# A two-helix minibinder for a CaiF/GrlA family regulator

The target is a CaiF/GrlA family transcriptional regulator from Enterobacteriaceae, and the sequence used may be just one domain of the protein.

Target sequence: MARKLKINPVIPECVADLKGYPLYIIVAYWGLRNNKTLTTTDVSRNFLITQQQSYDVLTYIYQEAQKQITATKRTLFNEHKRRISAFRILDIDKGILRTPKKRLHMPATTIYQLSQ

Starting binder, 63 residues: GESSQERYIREFREISPYLDIIFKDFVEWAEQRGIELTEEDSQDFMNELDEIADRLIRRRLRQ

Modelled complex:
């Protein structure tokens, strides 16, 4: 039985101009414009999405979108000595916002695509 | 040539391993003393290191 997740994120004001783009692009610009290192918790809290959705978005940025998004990954630890991945967005190729005739392709798993 | 943005990325990547060492030493110091670092403490510390590096690199680019 396939379960389809509906994601209806809140978009922070500083990236409201990017509504309509795939979530991973919006999150990347959120990190770039705010000059901050992002954790799964940060994205989850600010976009009101689940921890798993936040992790999936950040992982996509770092592993799949690396041709257009330059990021560094860091390991942080919480009070339970659990390893936490954190990401700092250094640059985004401006061509990522040009979608004249073709959508940016994501894997067939579309849990990051939302009903907006 | 290298653009200003390409230079920023290169220089940030060059300093990043040193910032990682500083962070790891800080965590080890806390652990040895039984000081419990929260996720927020860790993130705040790393953000401060990254902000210092960012400021220094950008100042160099303007020279």
């Amino acid at each position: 039985m396939a379960r389809k997740l509906k994601i209806n994120p809140v978009i922070p004001e500083c990236v409201a101009d990017l509504k309509g783009y795939p979530l991973y692009i919006i999150v990347a610009y959120w990190g770039l414009r705010n000059n901050k290192t992002l954790t799964t918790t940060d994205v989850s809290r600010n976009f009101l999405i689940t921890q798993q959705q936040s992790y999936d978005v950040l992982t996509y940025i770092y592993q799949e979108a690396q041709k257009q998004i330059t990021a560094t990954k860091r390991t942080l630890f919480n009070e339970h000595k659990r390893r936490i991945s954190a990401f700092r967005i250094l640059d985004i190729d401006k061509g990522i916002l040009r979608t004249p005739k073709k959508r940016l392709h994501m894997p067939a798993t579309t849990i990051y695509q939302l009903s907006q | 040539g290298e653009s200003s943005q390409e230079r920023y990325i290169r220089e940030f990547r060059e300093i990043s391993p040193y910032l990682d060492i500083i962070f790891k030493d800080f965590v080890e110091w806390a652990e040895q003393r039984g000081i419990e670092l929260t996720e927020e403490d860790s993130q705040d510390f790393m953000n401060e290191l990254d902000e210092i590096a960012d400021r220094l690199i950008r100042r160099r680019l303007r020279q």

The site centres on the target's strand residues between Thr70 and Asp91, together with a loop and helix running from Asn35 to Asp42. The binder meets it with two helices and their connecting loop. All structures and binding effects here are computational predictions, and none was measured. Each variant is built on the best design so far, the current lead, and compared with it.

## Phe12 to Trp

Swapping the binder's Phe12 for Trp leaves its predicted affinity about the same. Either ring rests against the target's Arg88 and Leu90, while neighbouring contacts are both gained and lost. The patch appears to accept a larger aromatic without rewarding it, and Phe12 stays.

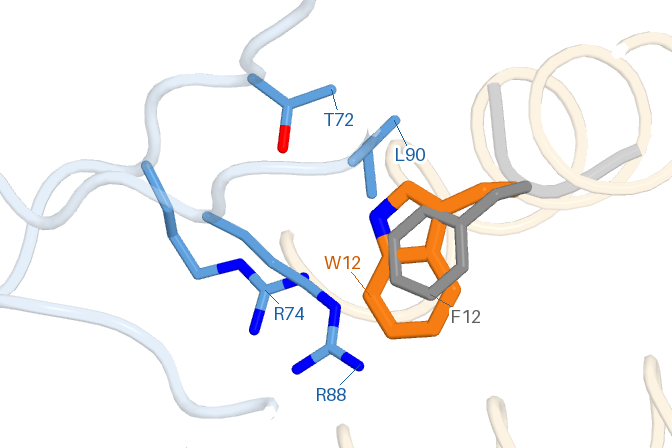
Phe12 to Trp beside target Thr72, Arg74, Arg88 and Leu90, with the old side chain gray, the new one orange and target residues blue. The close-ups each come from a single predicted structure, whose polar contacts are dashed; only those that persist from model to model count as bonds in the text.

## Tyr8 to Phe

Tyr8 to Phe leaves modelled binding essentially unchanged. Both residues only graze the target's Leu90 from helix 1, so the hydroxyl seems to contribute little. The lead keeps Tyr8.

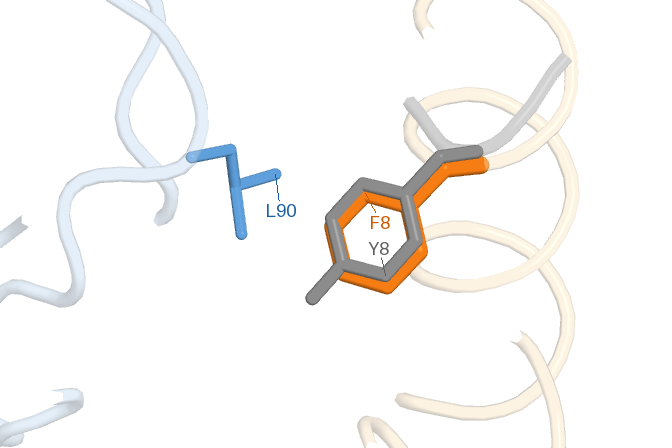
Tyr8 to Phe near target Leu90.

## Glu36 to Lys

If the binder takes on Lys in place of Glu36, its predicted engagement is preserved. This loop glutamate lies against the target's Glu79, so a positive charge might seem attractive, but the lysine finds no lasting partner. The swap is not kept.

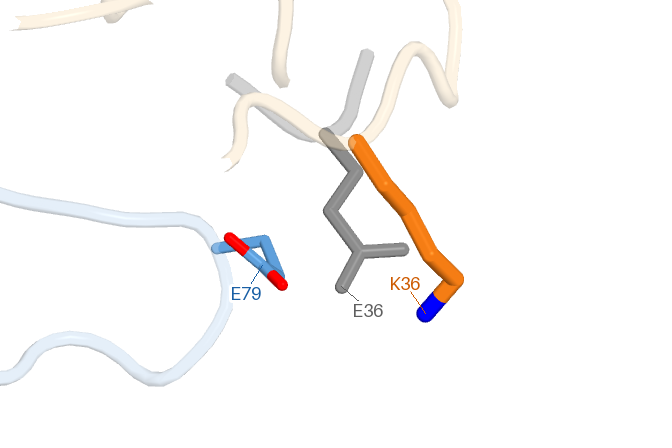
Glu36 to Lys near target Glu79.

## Ile9 to Asn

With Ile9 changed to Asn, the computed association deteriorates. Ile9 nestles among the target's Thr70, Leu90 and Asp91, whereas the variant cannot be placed on the target with confidence. A polar amide is probably a poor substitute for this hydrophobic contact, though the uncertain pose hides the details. Ile9 stays.

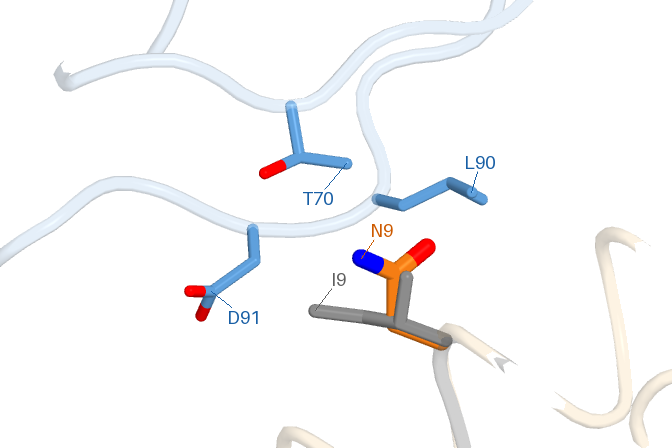
Ile9 to Asn, with the variant laid onto the earlier design's pose beside target Thr70, Leu90 and Asp91.

## Asn47 to Gln

The binder bearing Asn47 to Gln is predicted to engage the target more tightly than the current lead. From helix 2, Asn47 hydrogen-bonds to the side chain and backbone of the target's Thr37. Glutamine keeps the backbone bond, reaches the backbone of Asn35 and leans against Lys36. Its extra length seems to suit this loop, even though binder Asp50 loses its salt bridge to target Arg88. This variant becomes the lead.

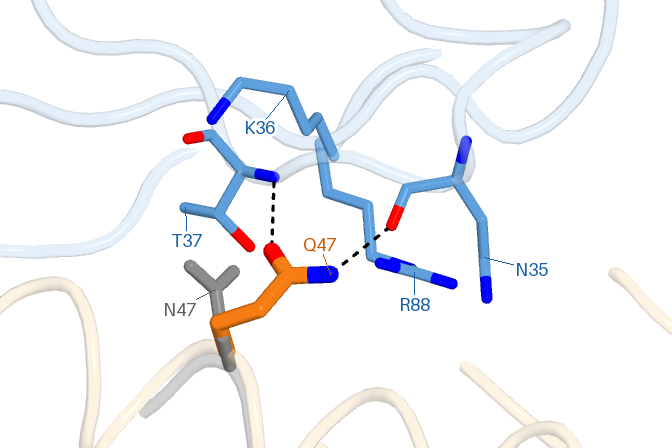
Asn47 to Gln with target Asn35, Lys36, Thr37 and Arg88.

## Ser42 to Asn

Introducing Asn at the binder's Ser42 leaves predicted affinity about where it was. Both side chains hydrogen-bond to the backbone of the target's Phe77. A backbone bond between binder Leu37 and target Glu79 disappears with little net effect. Ser42 remains.

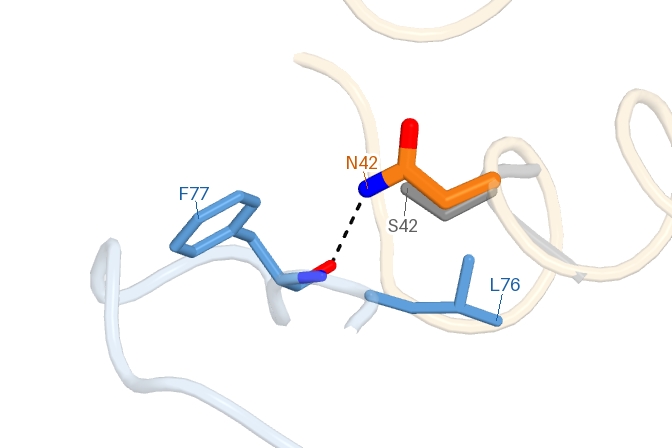
Ser42 to Asn beside target Leu76 and Phe77.

## Leu19 to Ile and Glu51 to Asn

Together, Leu19 to Ile and Glu51 to Asn greatly strengthen modelled binding. Ile19 sits against the target's Arg74, as leucine did. Glu51 only brushed target Asn35, whereas Asn51 hydrogen-bonds to Arg88. Binder Gln43 and Gln47 also settle against target Asp42 and Thr37, respectively, although Gln47 releases Asn35. The new bond to Arg88 may help, but neither swap is tested alone. Both are carried forward.

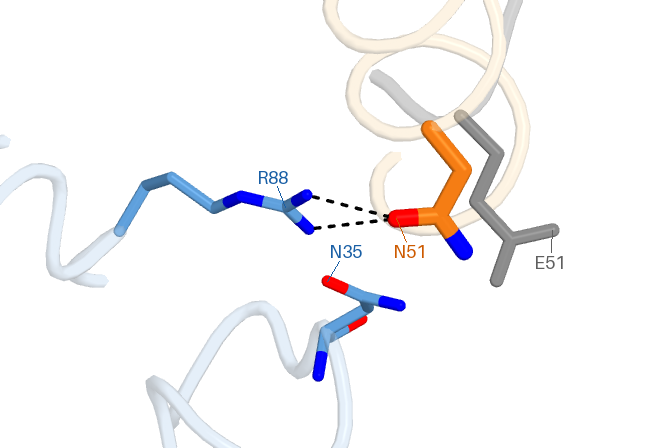
Glu51 to Asn with target Asn35 and Arg88.

## Phe12 to Lys

If Phe12 becomes Lys, the binder's predicted engagement is severely impaired. In the current lead, the ring covers the target's Thr72, Arg88 and Leu90. Lysine retains only Leu90 and brings a positive charge close to Arg74 and Arg88. Repulsion and lost packing probably outweigh a new salt bridge from binder Asp54 to Arg88, which fits the earlier tolerance of uncharged, aromatic Trp. Phe12 stays.

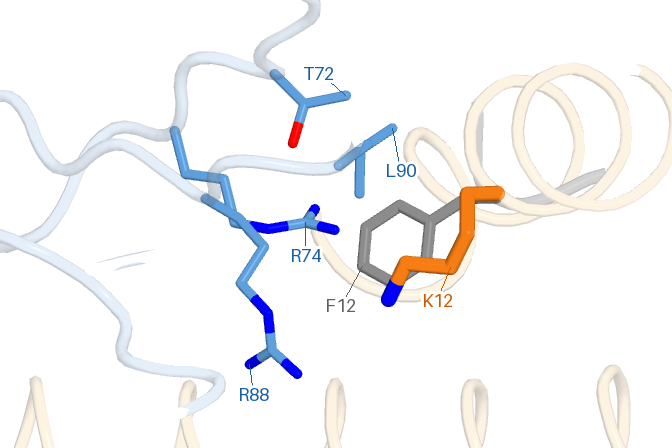
Phe12 to Lys among target Thr72, Arg74, Arg88 and Leu90.

## Ser16 to Tyr and Gln47 to Glu

With Ser16 to Tyr and Gln47 to Glu, the computed association deteriorates sharply. Ser16 hydrogen-bonds to the target's Arg74 through both backbone and side chain. Tyrosine trades this for packing against Thr72 and Arg74 and a hydrogen bond to Thr72, and binder Ile19 loses touch with Arg74. Glu47 keeps glutamine's contacts and adds a salt bridge to target Lys36, while binder Asp50 lets go of Thr37. Disruption around Arg74 is a plausible cause, but the swaps cannot be separated. Neither is kept.

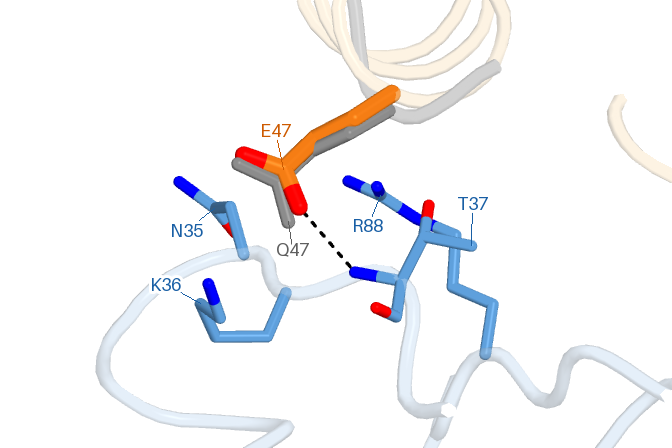
Gln47 to Glu with target Asn35, Lys36, Thr37 and Arg88.

## Lys24 to Phe and Ser42 to Tyr

The binder bearing Lys24 to Phe and Ser42 to Tyr is expected to engage about as tightly as the current lead. Lys24 had no stable partner, while Phe24 meets the target's Thr75 and Phe77. Tyr42 also lies against Phe77, but gives up serine's hydrogen bond to its backbone. Other contacts loosen, and binder Glu39 approaches the like-charged target Glu79. Gains and losses may cancel, and the lead is unchanged.

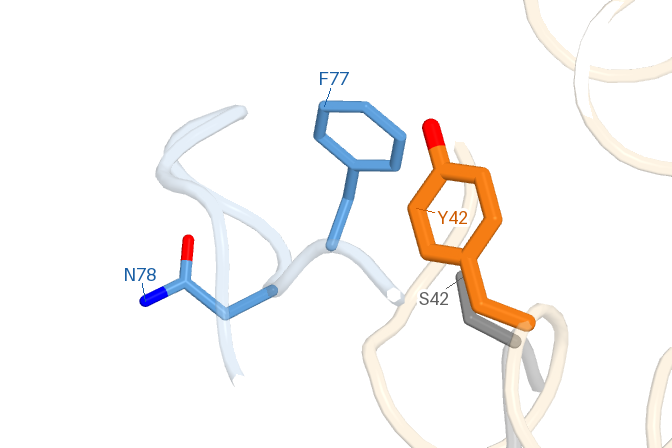
Ser42 to Tyr beside target Phe77 and Asn78.

## Phe23 to Tyr

Introducing Tyr at the binder's Phe23 increases its predicted affinity. In the current lead, Phe23 rests on the target's Leu76. Tyrosine keeps that contact, extends to Phe77 and hydrogen-bonds to its backbone, while binder Ser42 closes on Leu76. The hydroxyl appears to secure the strand's edge without sacrificing the ring's packing. Tyr23 joins the lead.

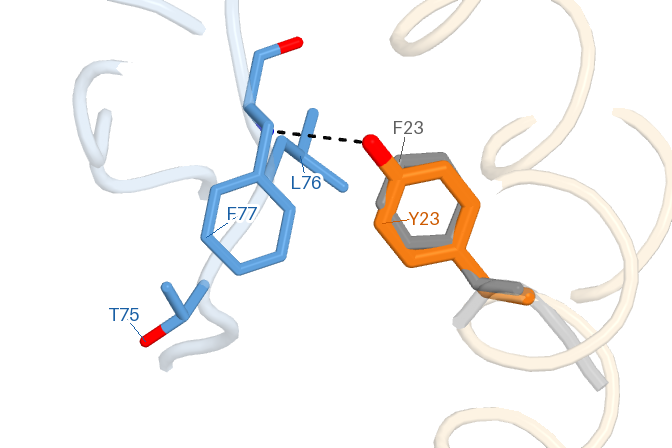
Phe23 to Tyr against target Thr75, Leu76 and Phe77.

## Gln5 to Pro and Glu31 to Met

Gln5 to Pro with Glu31 to Met weakens modelled binding. Gln5 hydrogen-bonds to the target's Asp91 and the backbone of Leu90, whereas proline has no donor and scarcely reaches Asp91. Met31 touches target Lys81 but cannot replace glutamate's salt bridge to it. Both ends of helix 1 lose polar links, and either loss could matter. The pair is dropped.

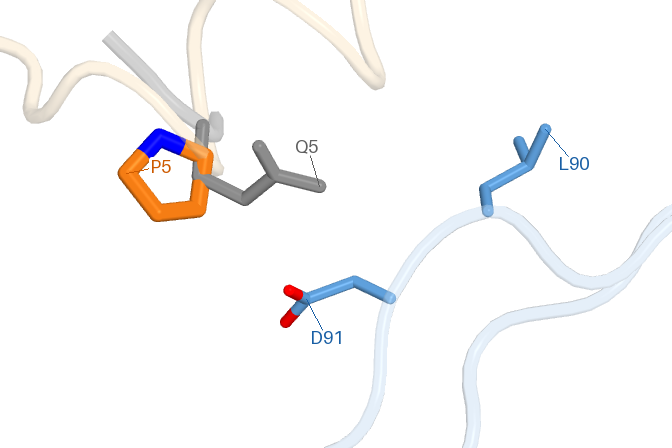
Gln5 to Pro near target Leu90 and Asp91.

## Glu39 to Lys

If the binder takes on Lys at Glu39, its predicted engagement is badly impaired. Near the start of helix 2, Glu39 hydrogen-bonds to the target's Thr41, fits against Asn78 and Ile84, and bonds to Glu79 through its backbone. The variant adopts a different pose, with Lys39 at target Thr70 and the backbone of Lys67. The original niche seems unable to accommodate a long, positive side chain. Glu39 stays.

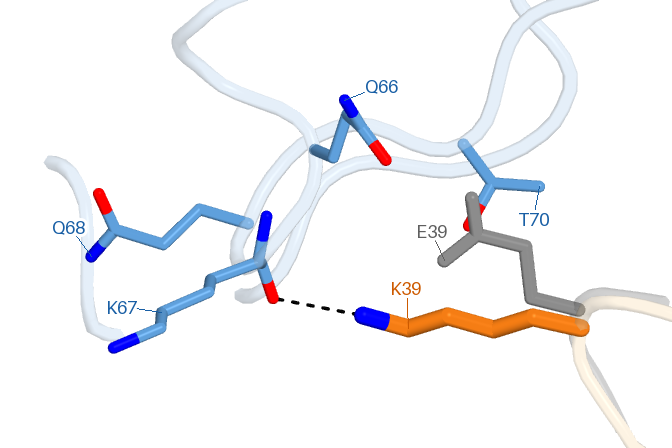
Glu39 to Lys, with the old binder laid onto the new pose near target Gln66, Lys67, Gln68 and Thr70.

## Glu31 to Pro

With Glu31 changed to Pro, the computed association becomes far weaker. The salt bridge to the target's Lys81 vanishes, and binder Tyr23, Ser42 and Gln47 all lose some packing. Proline may distort helix 1 as well as removing the charge, so the bridge alone need not explain the drop. Glu31 is retained.

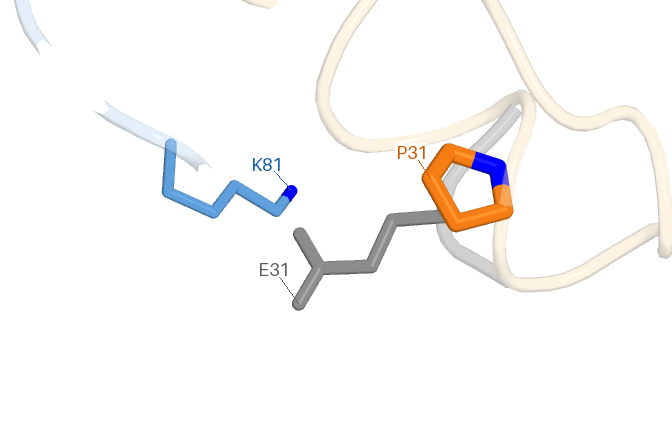
Glu31 to Pro near target Lys81.

## Gln43 to His and Asp50 to Glu

The binder bearing Gln43 to His and Asp50 to Glu is predicted to engage more tightly than the current lead. His43 keeps the hydrogen bond to the target's Thr37 backbone and the contacts with Thr39 and Asp42, exchanging a hydrogen bond to Asp42 for packing against Thr37. Glu50 preserves aspartate's links to Thr37, Arg74 and Arg88, and now also lies along Arg74. Binder Asn51 gains a bond to the target's Asn35 backbone. A snugger helix 2 may explain the gain, which belongs to the pair. Both swaps are carried forward.

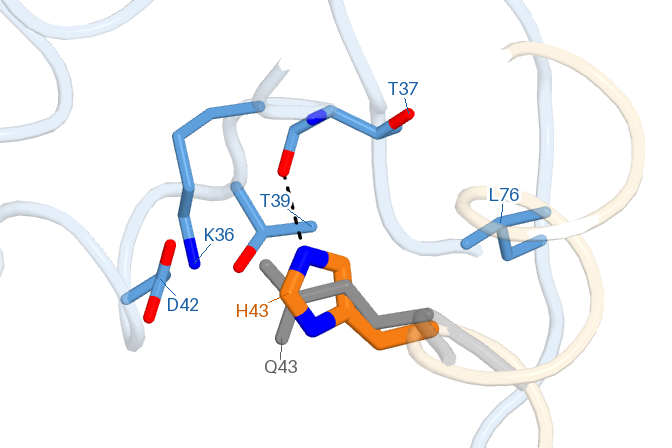
Gln43 to His with target Lys36, Thr37, Thr39, Asp42 and Leu76.

## Glu39 to Gln and Met46 to Leu

Introducing Glu39 to Gln and Met46 to Leu lowers predicted affinity. Gln39 retains glutamate's hydrogen bonds but loses the target's Ile84. Leu46, like methionine, touches target Arg74 and Leu76. Binder His43 slips off Thr39 and Asp42, and binder Glu36 off Glu79. The fit looks looser, but the contacts do not show which swap is responsible. Neither is kept.

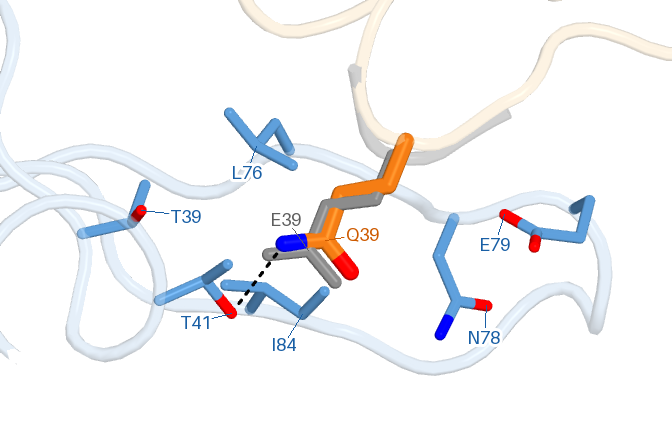
Glu39 to Gln among target Thr39, Thr41, Leu76, Asn78, Glu79 and Ile84.

## The resulting design

The best design carries Leu19 to Ile, Phe23 to Tyr, Gln43 to His, Asn47 to Gln, Asp50 to Glu and Glu51 to Asn. It is predicted to bind far better than the starting binder, with a confidently modelled interface.

Final sequence: GESSQERYIREFREISPYIDIIYKDFVEWAEQRGIELTEEDSHDFMQELENIADRLIRRRLRQ

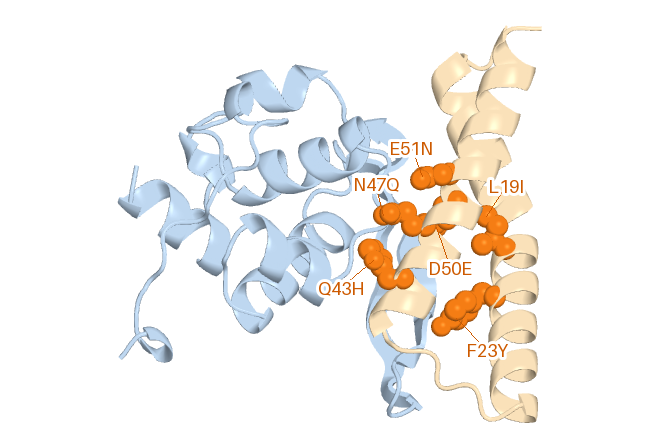
The whole final complex, with the target pale blue, the binder pale orange and side chains that differ from the start as orange spheres.

## What this target wants from a binder

On helix 1, the predictions favor hydrophobic Ile9 and an aromatic at position 12 to cover the target's Leu90 patch, and Tyr23 to combine packing with a bond to the Phe77 backbone. The best design surrounds target Arg74 with Ser16, Ile19, Asp20, Met46 and Glu50, supplying hydrogen bonds, nonpolar contact and negative charge. It also keeps Gln5 at target Asp91 and Glu31 at Lys81.

On helix 2, they favor keeping Glu39 by target Thr41 and using Gln47 to reach the loop around Thr37. His43 with Glu50, and Asn51 with Ile19, are supported only as pairs. Binder positions 8, 36 and 42 tolerate the swaps tried.

The predictions argue against Asn at 9, Lys at 12 or 39, and Pro at 31. They also disfavor Tyr16 with Glu47, Pro5 with Met31, and Gln39 with Leu46. A new salt bridge is no guarantee of better modelled binding when established packing and hydrogen bonds are lost along the way.